The starting design is a nanobody modelled against the translation repressor RelE from Candidatus Paracaedibacter acanthamoebae, lying across a strand and a neighbouring helical surface.

Target sequence: MGLSKNWTLIFSPKVEREFKKLDRPIQGRLFSFFDKLVQEPDPKVHGKPLKGQLSSFWSYRIGDYRVICRLEEDKMTIVALKVGHRKDVYDFIP

Starting nanobody: DVQLQESGGGLVQAGGSLRLSCAASGSIDDILAMGWWRQAPGKEREFVARIFNKDTTSLADSVKGRFTISIDSAENTLALQMNRLKPEDTAVYYCFAFKGREYWGQGTQVTVSS

Here is the predicted structure of the unmutated complex.
């Protein structure tokens, strides 16, 4: 990789399918957000941890949409596990 | 894994045009997003253009109206048509693909002389 970044972004197969169903402008905003996020030394500064036993999962806000990610710090990897409108993301179960 | 190979770079006078191509291994129809970034010496990589699901394009403000991104499914390639080139467009241009994760080409040099 000849480009500077700190983190690798991975979409789960479920997120790839969910992403394809999003309105096209939102797809662009999501990638723009993640382009910046992967360059941060600590991506936690832009998200919120989920509560309780799910605190290893992080929620990111892009307008009315949310992306739930697992941060694998030992691999410097951000794994997106769910994406959707804020009203549809509340029932995340890993 | 997706392997990407850029071509079409070179030297061109300001005001001229250049067309970059990016060949992909495997079917480009299975790739969620493809695009182009560029990097000038001493500067950070910057976004140029991206296309989603082969039908939705996004371009950086600095290239809107001058650059066009497209996919040729028959040749399994991504293209960047660059018109009205300026010296500040000089950079190494990298092809990008996202299929579960990011993949990058090795880059092709574009040099615009005044």
């Amino acid at each position: 990789m000849g480009l500077s970044k700190n983190w690798t972004l991975i979409f789960s197969p479920k997120v790839e399918r969910e992403f394809k169903k999003l309105d096209r402008p939102i797809q662009g905003r999501l990638f723009s957000f993640f382009d910046k996020l992967v360059q941060e030394p600590d991506p936690k500064v832009h998200g919120k941890p989920l509560k309780g036993q799910l605190s290893s999962f992080w929620s990111y806000r892009i307008g009315d949409y949310r992306v739930i990610c697992r941060l694998e710090e030992d691999k410097m990897t951000i794994v997106a596990l769910k994406v959707g409108h804020r009203k549809d993301v509340y029932d995340f179960i890993p | 894994d997706v392997q990407l190979q850029e071509s079409g770079g070179g030297l061109v006078q300001a005001g001229g045009s250049l067309r970059l191509s990016c060949a992909a291994s495997g079917s480009i129809d299975d790739i969620l997003a493809m695009g182009w970034w560029r990097q000038a010496p001493g500067k950070e990589r910057e976004f140029v253009a991206r296309i989603f699901n082969k039908d939705t394009t996004s371009l950086a403000d600095s290239v809107k109206g001058r650059f066009t991104i497209s996919i040729d499914s028959a040749e399994n390639t991504l293209a960047l048509q660059m018109n009205r080139l300026k010296p500040e467009d000089t950079a190494v241009y990298y092809c990008f693909a996202f299929k579960g994760r990011e993949y990058w080409g090795q880059g092709t040099q574009v040099t615009v002389s005044s």

Residues are numbered sequentially along each chain, without an antibody numbering scheme. All structures and binding outcomes here come from prediction, and none from measurement.

The binder's Phe98, in CDR3, rests against a hydrophobic patch formed by the target's Leu9, Phe11 and Phe31. The binder's Leu32 and Ala33 in CDR1, and Arg50 and Phe52 in CDR2, also gather around Phe31. Salt bridges join binder Arg50 to target Asp35, binder Asp55 to target Arg24, and binder Glu102 to target Lys5. Each candidate is built on and compared with the incumbent, the best design so far.

The first candidate, Arg50Gln+Gly100Arg+Glu102Tyr, outperforms the starting design in silico. Gln50 stays against the target's Phe31 and trades the salt bridge with Asp35 for a hydrogen bond. In CDR3, Arg100 keeps glycine's backbone hydrogen bond to target Phe11 and adds a side chain that lies along Phe11 and pairs with the negatively charged Glu16. Tyr102 gives up the salt bridge to target Lys5 and settles against Leu9. The pose shifts, bringing the binder's framework residues Trp37 and Phe47 onto target Gln39. No single substitution can take the credit, and all three carry forward in the new incumbent.

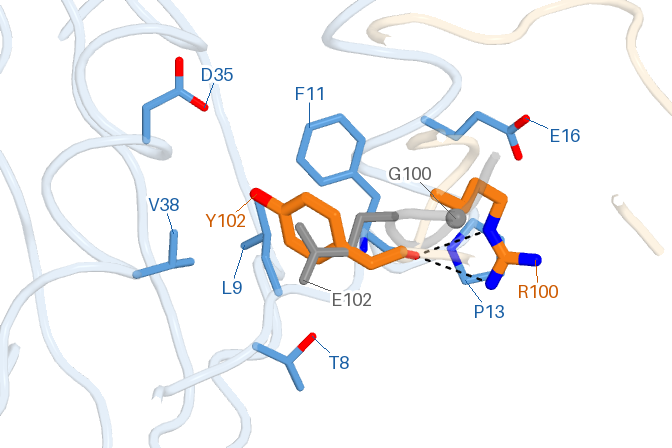
Gly100Arg and Glu102Tyr near target Leu9, Phe11 and Glu16, with old side chains in gray, new ones in orange and target residues in blue. In every panel, a dashed line is a polar contact in that particular model; the text counts only contacts that most of the models share.

Phe98Gln is expected to reduce affinity sharply. The incumbent's ring touches target Leu9, Phe11 and Phe31 at once, whereas the glutamine variant cannot be placed reliably on the target. A polar amide is probably a poor partner for this oily patch.

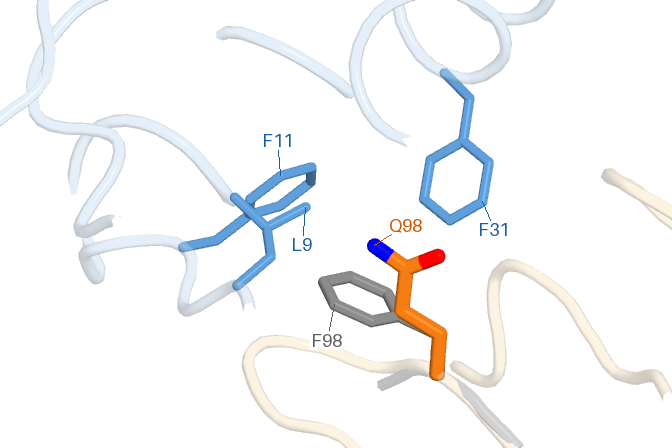
Phe98Gln, overlaid on the incumbent's pose, with target Leu9, Phe11 and Phe31.

With Tyr102Gln, predicted affinity is much lower. Tyrosine lies against the target's Leu9, while glutamine only grazes Trp7, Thr8 and Leu9, and binder Phe47 loses its contact with target Gln39. As the only substitution, it shows that position 102 matters to the prediction, plausibly because a broad side chain covers Leu9 well.

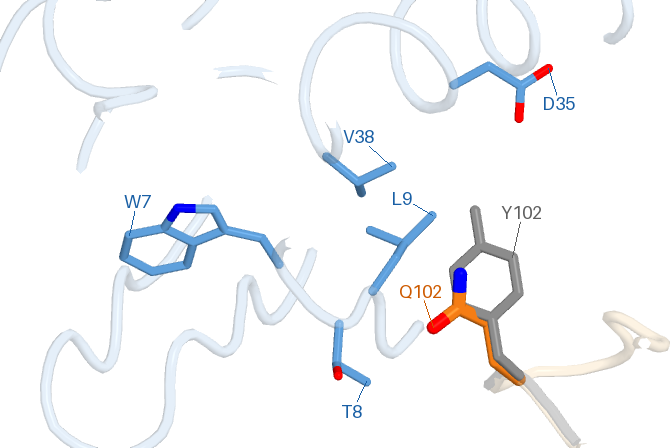
Tyr102Gln beside target Trp7, Thr8 and Leu9.

Asp55Leu+Arg101Gly+Tyr102His underperforms badly in silico. Leucine cannot keep the salt bridge that binder Asp55, in CDR2, makes with target Arg24, and histidine offers target Leu9 a smaller, more polar ring. Binder Arg101 only brushes the target, but glycine there could loosen CDR3. No dependable pose emerges to help separate these possibilities.

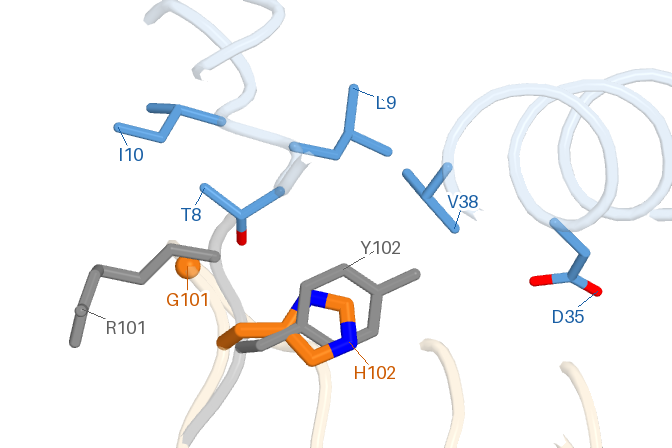
Arg101Gly and Tyr102His, overlaid on the incumbent's pose, near target Thr8, Leu9 and Ile10.

Predicted affinity falls steeply for Gln50Phe+Asn53Glu+Tyr102His. Phenylalanine cannot supply Gln50's hydrogen bond to target Asp35, and the tyrosine against target Leu9 is again replaced. Glutamate might seem a good match for target Arg24, which binder Asn53 touches, but the complex is too uncertain to show whether such a pair forms.

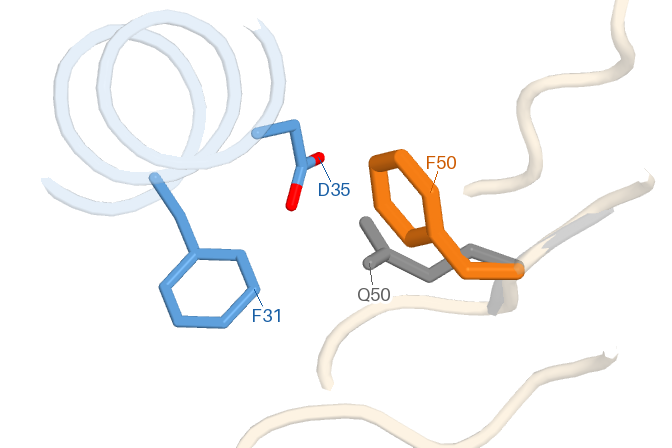
Gln50Phe, overlaid on the incumbent's pose, with target Phe31 and Asp35.

The candidate Gln50Arg+Phe98Tyr+Arg101Gly is expected to reduce affinity greatly. It restores the binder's original Arg50, makes CDR3 more flexible and adds a hydroxyl to the ring that meets target Leu9, Phe11 and Phe31. Burying that hydroxyl could be costly, though with several changes and no trustworthy pose this remains a guess.

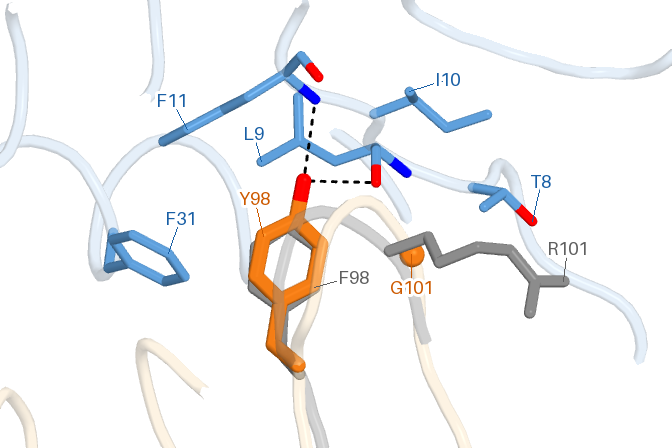
Phe98Tyr and Arg101Gly near target Leu9, Ile10, Phe11 and Phe31.

Arg100Met+Arg101Leu+Tyr102Thr performs far below the incumbent in silico. Methionine retains a long side chain but lacks the charge that pairs binder Arg100 with target Glu16, and threonine has much less surface to offer target Leu9. The model finds no convincing placement, so the cost cannot be divided among these CDR3 changes.

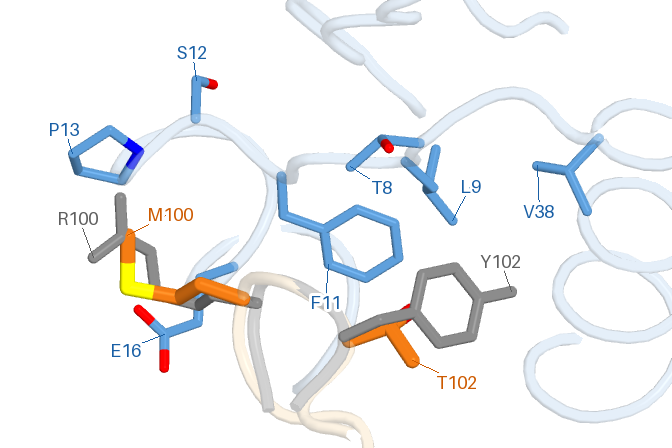
Arg100Met and Tyr102Thr near target Leu9, Phe11, Pro13 and Glu16.

For Asp30Glu+Gln50Asn+Phe98Val, predicted affinity is far lower. Binder Asp30, in CDR1, has only a glancing contact with target Lys20. The other substitutions shorten side chains that are more firmly engaged: asparagine may not reach target Asp35, and valine may be too small to span target Leu9, Phe11 and Phe31. The pose is too uncertain to test either idea.

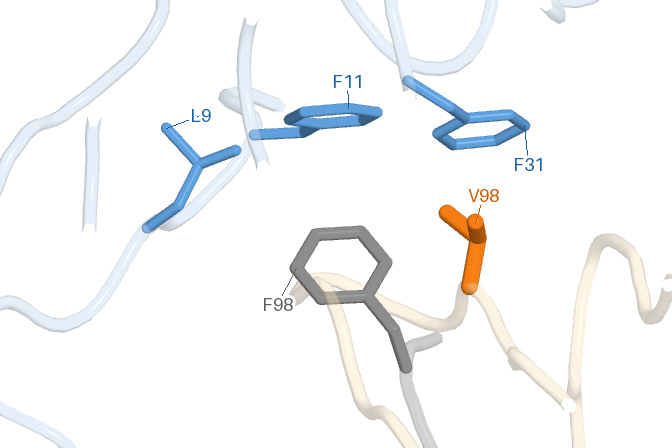
Phe98Val with target Leu9, Phe11 and Phe31.

Asp30Gly+Gln50Arg+Tyr102Ser underperforms by a wide margin in silico. Arg50 regains the salt bridge with target Asp35 and stays against Phe31, but Ser102 only skims target Leu9, and Gly30 has no consistent partner. As with Tyr102Gln, binder Phe47 leaves target Gln39. The restored charge pair is not enough to offset whatever this combination costs.

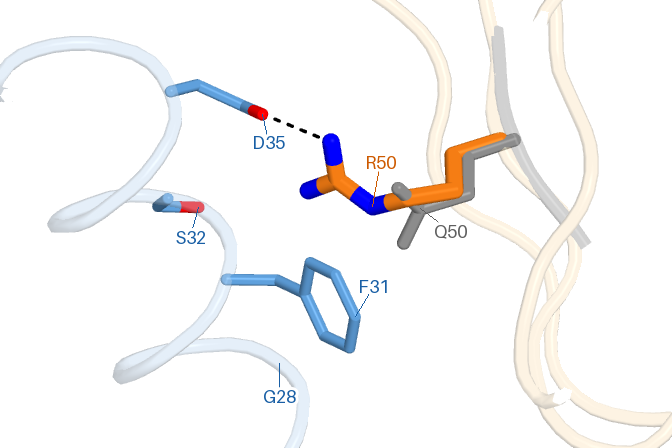
Gln50Arg, with the earlier binder overlaid on the new pose, near target Phe31 and Asp35.

A large reduction in affinity is expected for Gln50Arg+Arg100Gly+Tyr102Asn. Arg50 again pairs with target Asp35, and Asn102 both touches target Leu9 and hydrogen-bonds to its backbone. Gly100 keeps the backbone bond to target Phe11 but loses arginine's side-chain contacts with Phe11 and Glu16. New hydrogen bonds along the strand apparently do not compensate for what is removed.

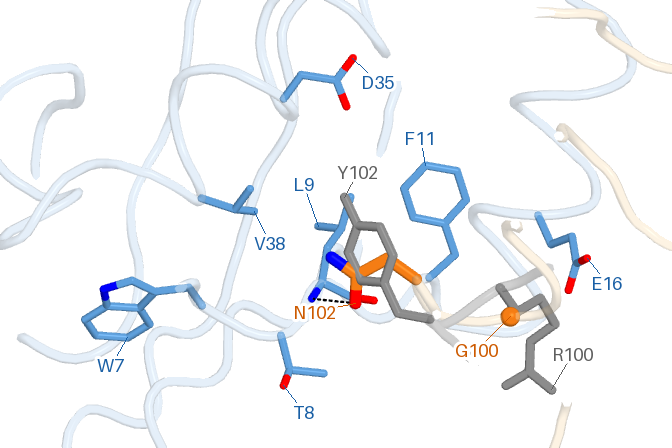
Arg100Gly and Tyr102Asn near target Leu9, Phe11 and Glu16.

Phe52Leu is expected to enhance affinity. In CDR2, phenylalanine touches the target's Phe19, Gln27, Gly28 and Phe31, while leucine keeps only Gln27 and Phe31. Neighbouring contacts adjust: binder Leu32 moves from target Phe11 to Phe31, binder Phe47 now rests against target Asp35, and binder Arg100 reaches target Pro13. A smaller hydrophobic side chain may let the surrounding loops settle more comfortably, even though it touches less itself. This candidate becomes the incumbent, and Leu52 carries forward.

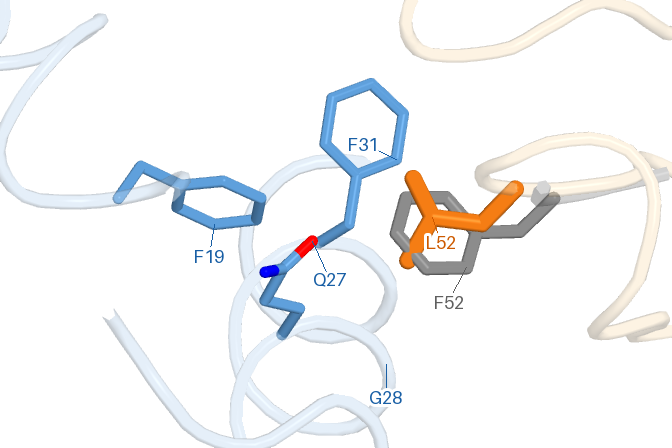
Phe52Leu with target Phe19, Gln27, Gly28 and Phe31.

Leu52Phe+Asn53Leu+Tyr102Phe has much lower predicted affinity than this new incumbent. Phe52 recovers its wider footprint, and binder Leu32 returns from target Phe31 to Phe11. Leu53 still touches target Arg24 but cannot make asparagine's hydrogen bond to Gln27. Phe102 only brushes target Thr8 and Leu9, hinting that a ring alone may not reproduce tyrosine's fit. Salt bridges that appear elsewhere, to target Glu16 and Lys20, do not rescue the combination.

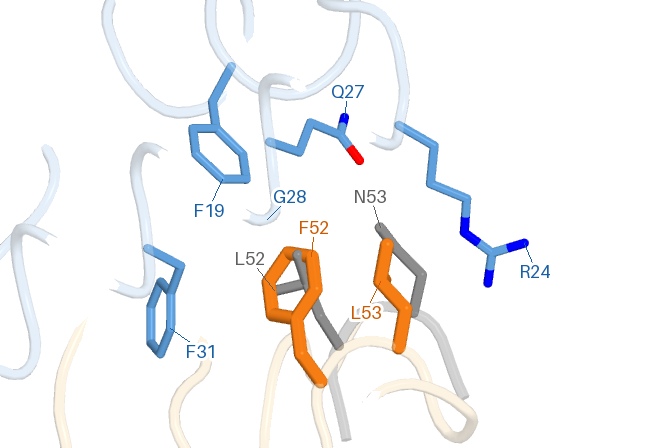
Leu52Phe and Asn53Leu near target Phe19, Arg24, Gln27 and Phe31.

Asn53Ala+Ser58Ala+Arg100Trp underperforms in silico. Ala53 stays against target Arg24 without the hydrogen bond to Gln27, while binder position 58 remains in marginal contact with target Ser32. Trp100 preserves the backbone bond to target Phe11 and lies against Ile10 and Glu16, but gives up arginine's additional hydrogen bond and its packing with Phe11 and Pro13. The lost polar contacts at either site could contribute.

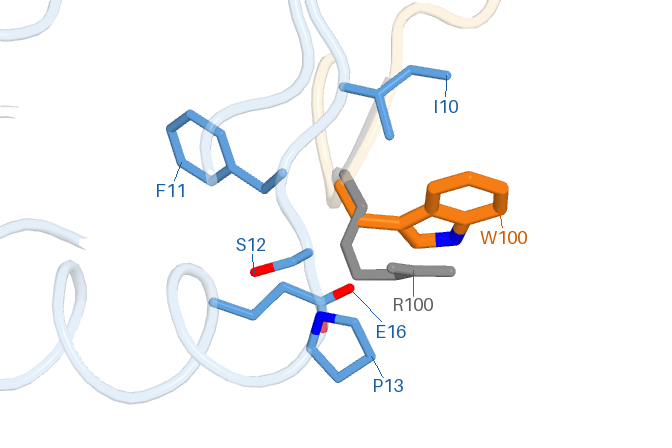
Arg100Trp near target Ile10, Phe11, Pro13 and Glu16.

Phe98Met is expected to reduce affinity substantially. Methionine is hydrophobic and fairly large, yet the variant has no reliable pose. Together with Phe98Gln, this suggests that the patch of target Leu9, Phe11 and Phe31 needs more than an oily side chain, and that the flat, rigid ring matters.

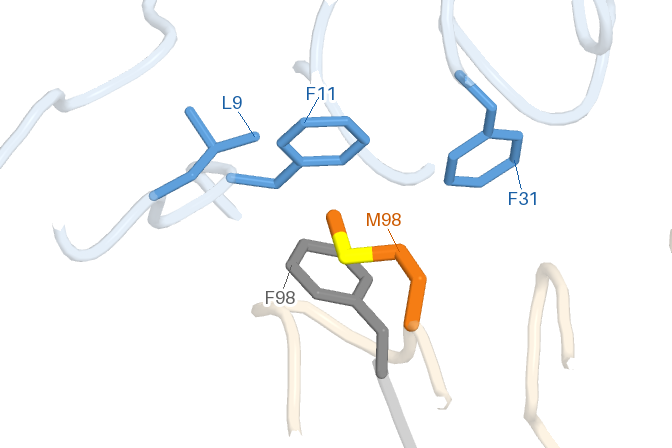
Phe98Met with target Leu9, Phe11 and Phe31.

With Leu52Asn, predicted affinity drops heavily. Asparagine is close to leucine in size but sets a polar amide where leucine meets target Gln27 and Phe31, and the model no longer settles on a placement. Leucine's advantage over phenylalanine therefore seems to depend on staying hydrophobic while getting smaller.

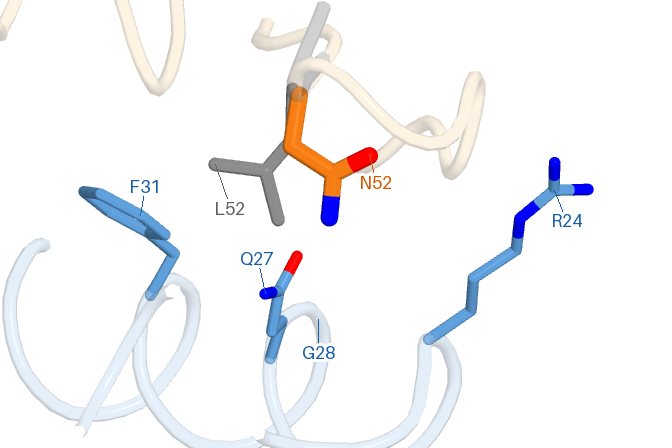
Leu52Asn near target Arg24, Gln27, Gly28 and Phe31.

Gln50Pro strongly underperforms in silico. Glutamine lies against target Phe31 and hydrogen-bonds to Asp35, while proline holds no lasting contact with the target. Binder Trp37 also loses its contacts with target Val38 and Gln39. Proline lacks the reach and hydrogen-bond donor of glutamine, and it may also distort the binder's backbone.

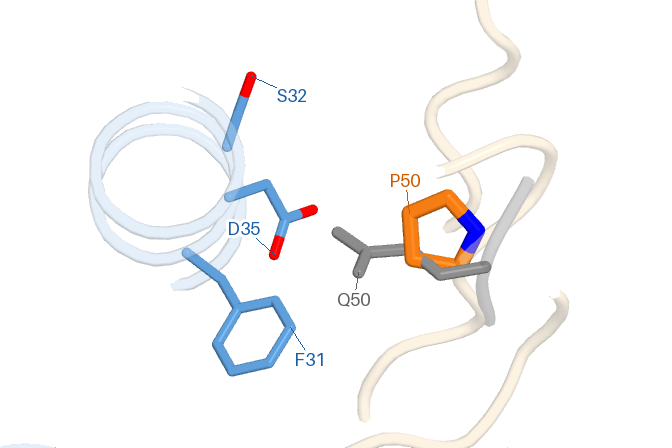
Gln50Pro with target Phe31, Ser32 and Asp35.

The best design overall is the incumbent carrying Arg50Gln+Phe52Leu+Gly100Arg+Glu102Tyr. Its predicted affinity is far higher than that of the starting design, and its interface is modelled with confidence.

Final nanobody: DVQLQESGGGLVQAGGSLRLSCAASGSIDDILAMGWWRQAPGKEREFVAQILNKDTTSLADSVKGRFTISIDSAENTLALQMNRLKPEDTAVYYCFAFKRRYYWGQGTQVTVSS

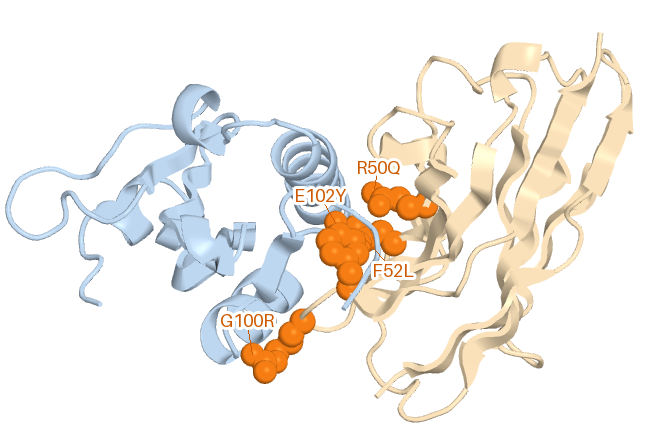
The whole final complex, with the target in pale blue, the binder in pale orange and the side chains that differ from the start as orange spheres.

Against this target, the predictions favor a close hydrophobic fit around its Leu9, Phe11 and Phe31. On the binder, that means phenylalanine at 98, a medium-sized hydrophobic leucine at 52 and tyrosine at 102, with Leu32 and Ala33 also meeting target Phe31. Framework residues Trp37 and Phe47 extend the interface to target Asp35, Val38 and Gln39.

Around that core, the favored design uses side chains that both pack and hydrogen-bond. Binder Gln50 serves target Phe31 and Asp35, and binder Asn53 serves target Arg24 and Gln27, beside the salt bridge from binder Asp55 to Arg24. Binder Arg100 bonds to the backbone of target Phe11 while lying along Pro13 and Glu16. The preferences at 53, 55 and 100 are less certain, because these positions change only in combinations.

The predictions argue most clearly against glutamine or methionine at binder position 98, asparagine at 52, glutamine at 102 and proline at 50. They also disfavor combinations that gain a salt bridge or hydrogen bond while giving up packing against the target's strand.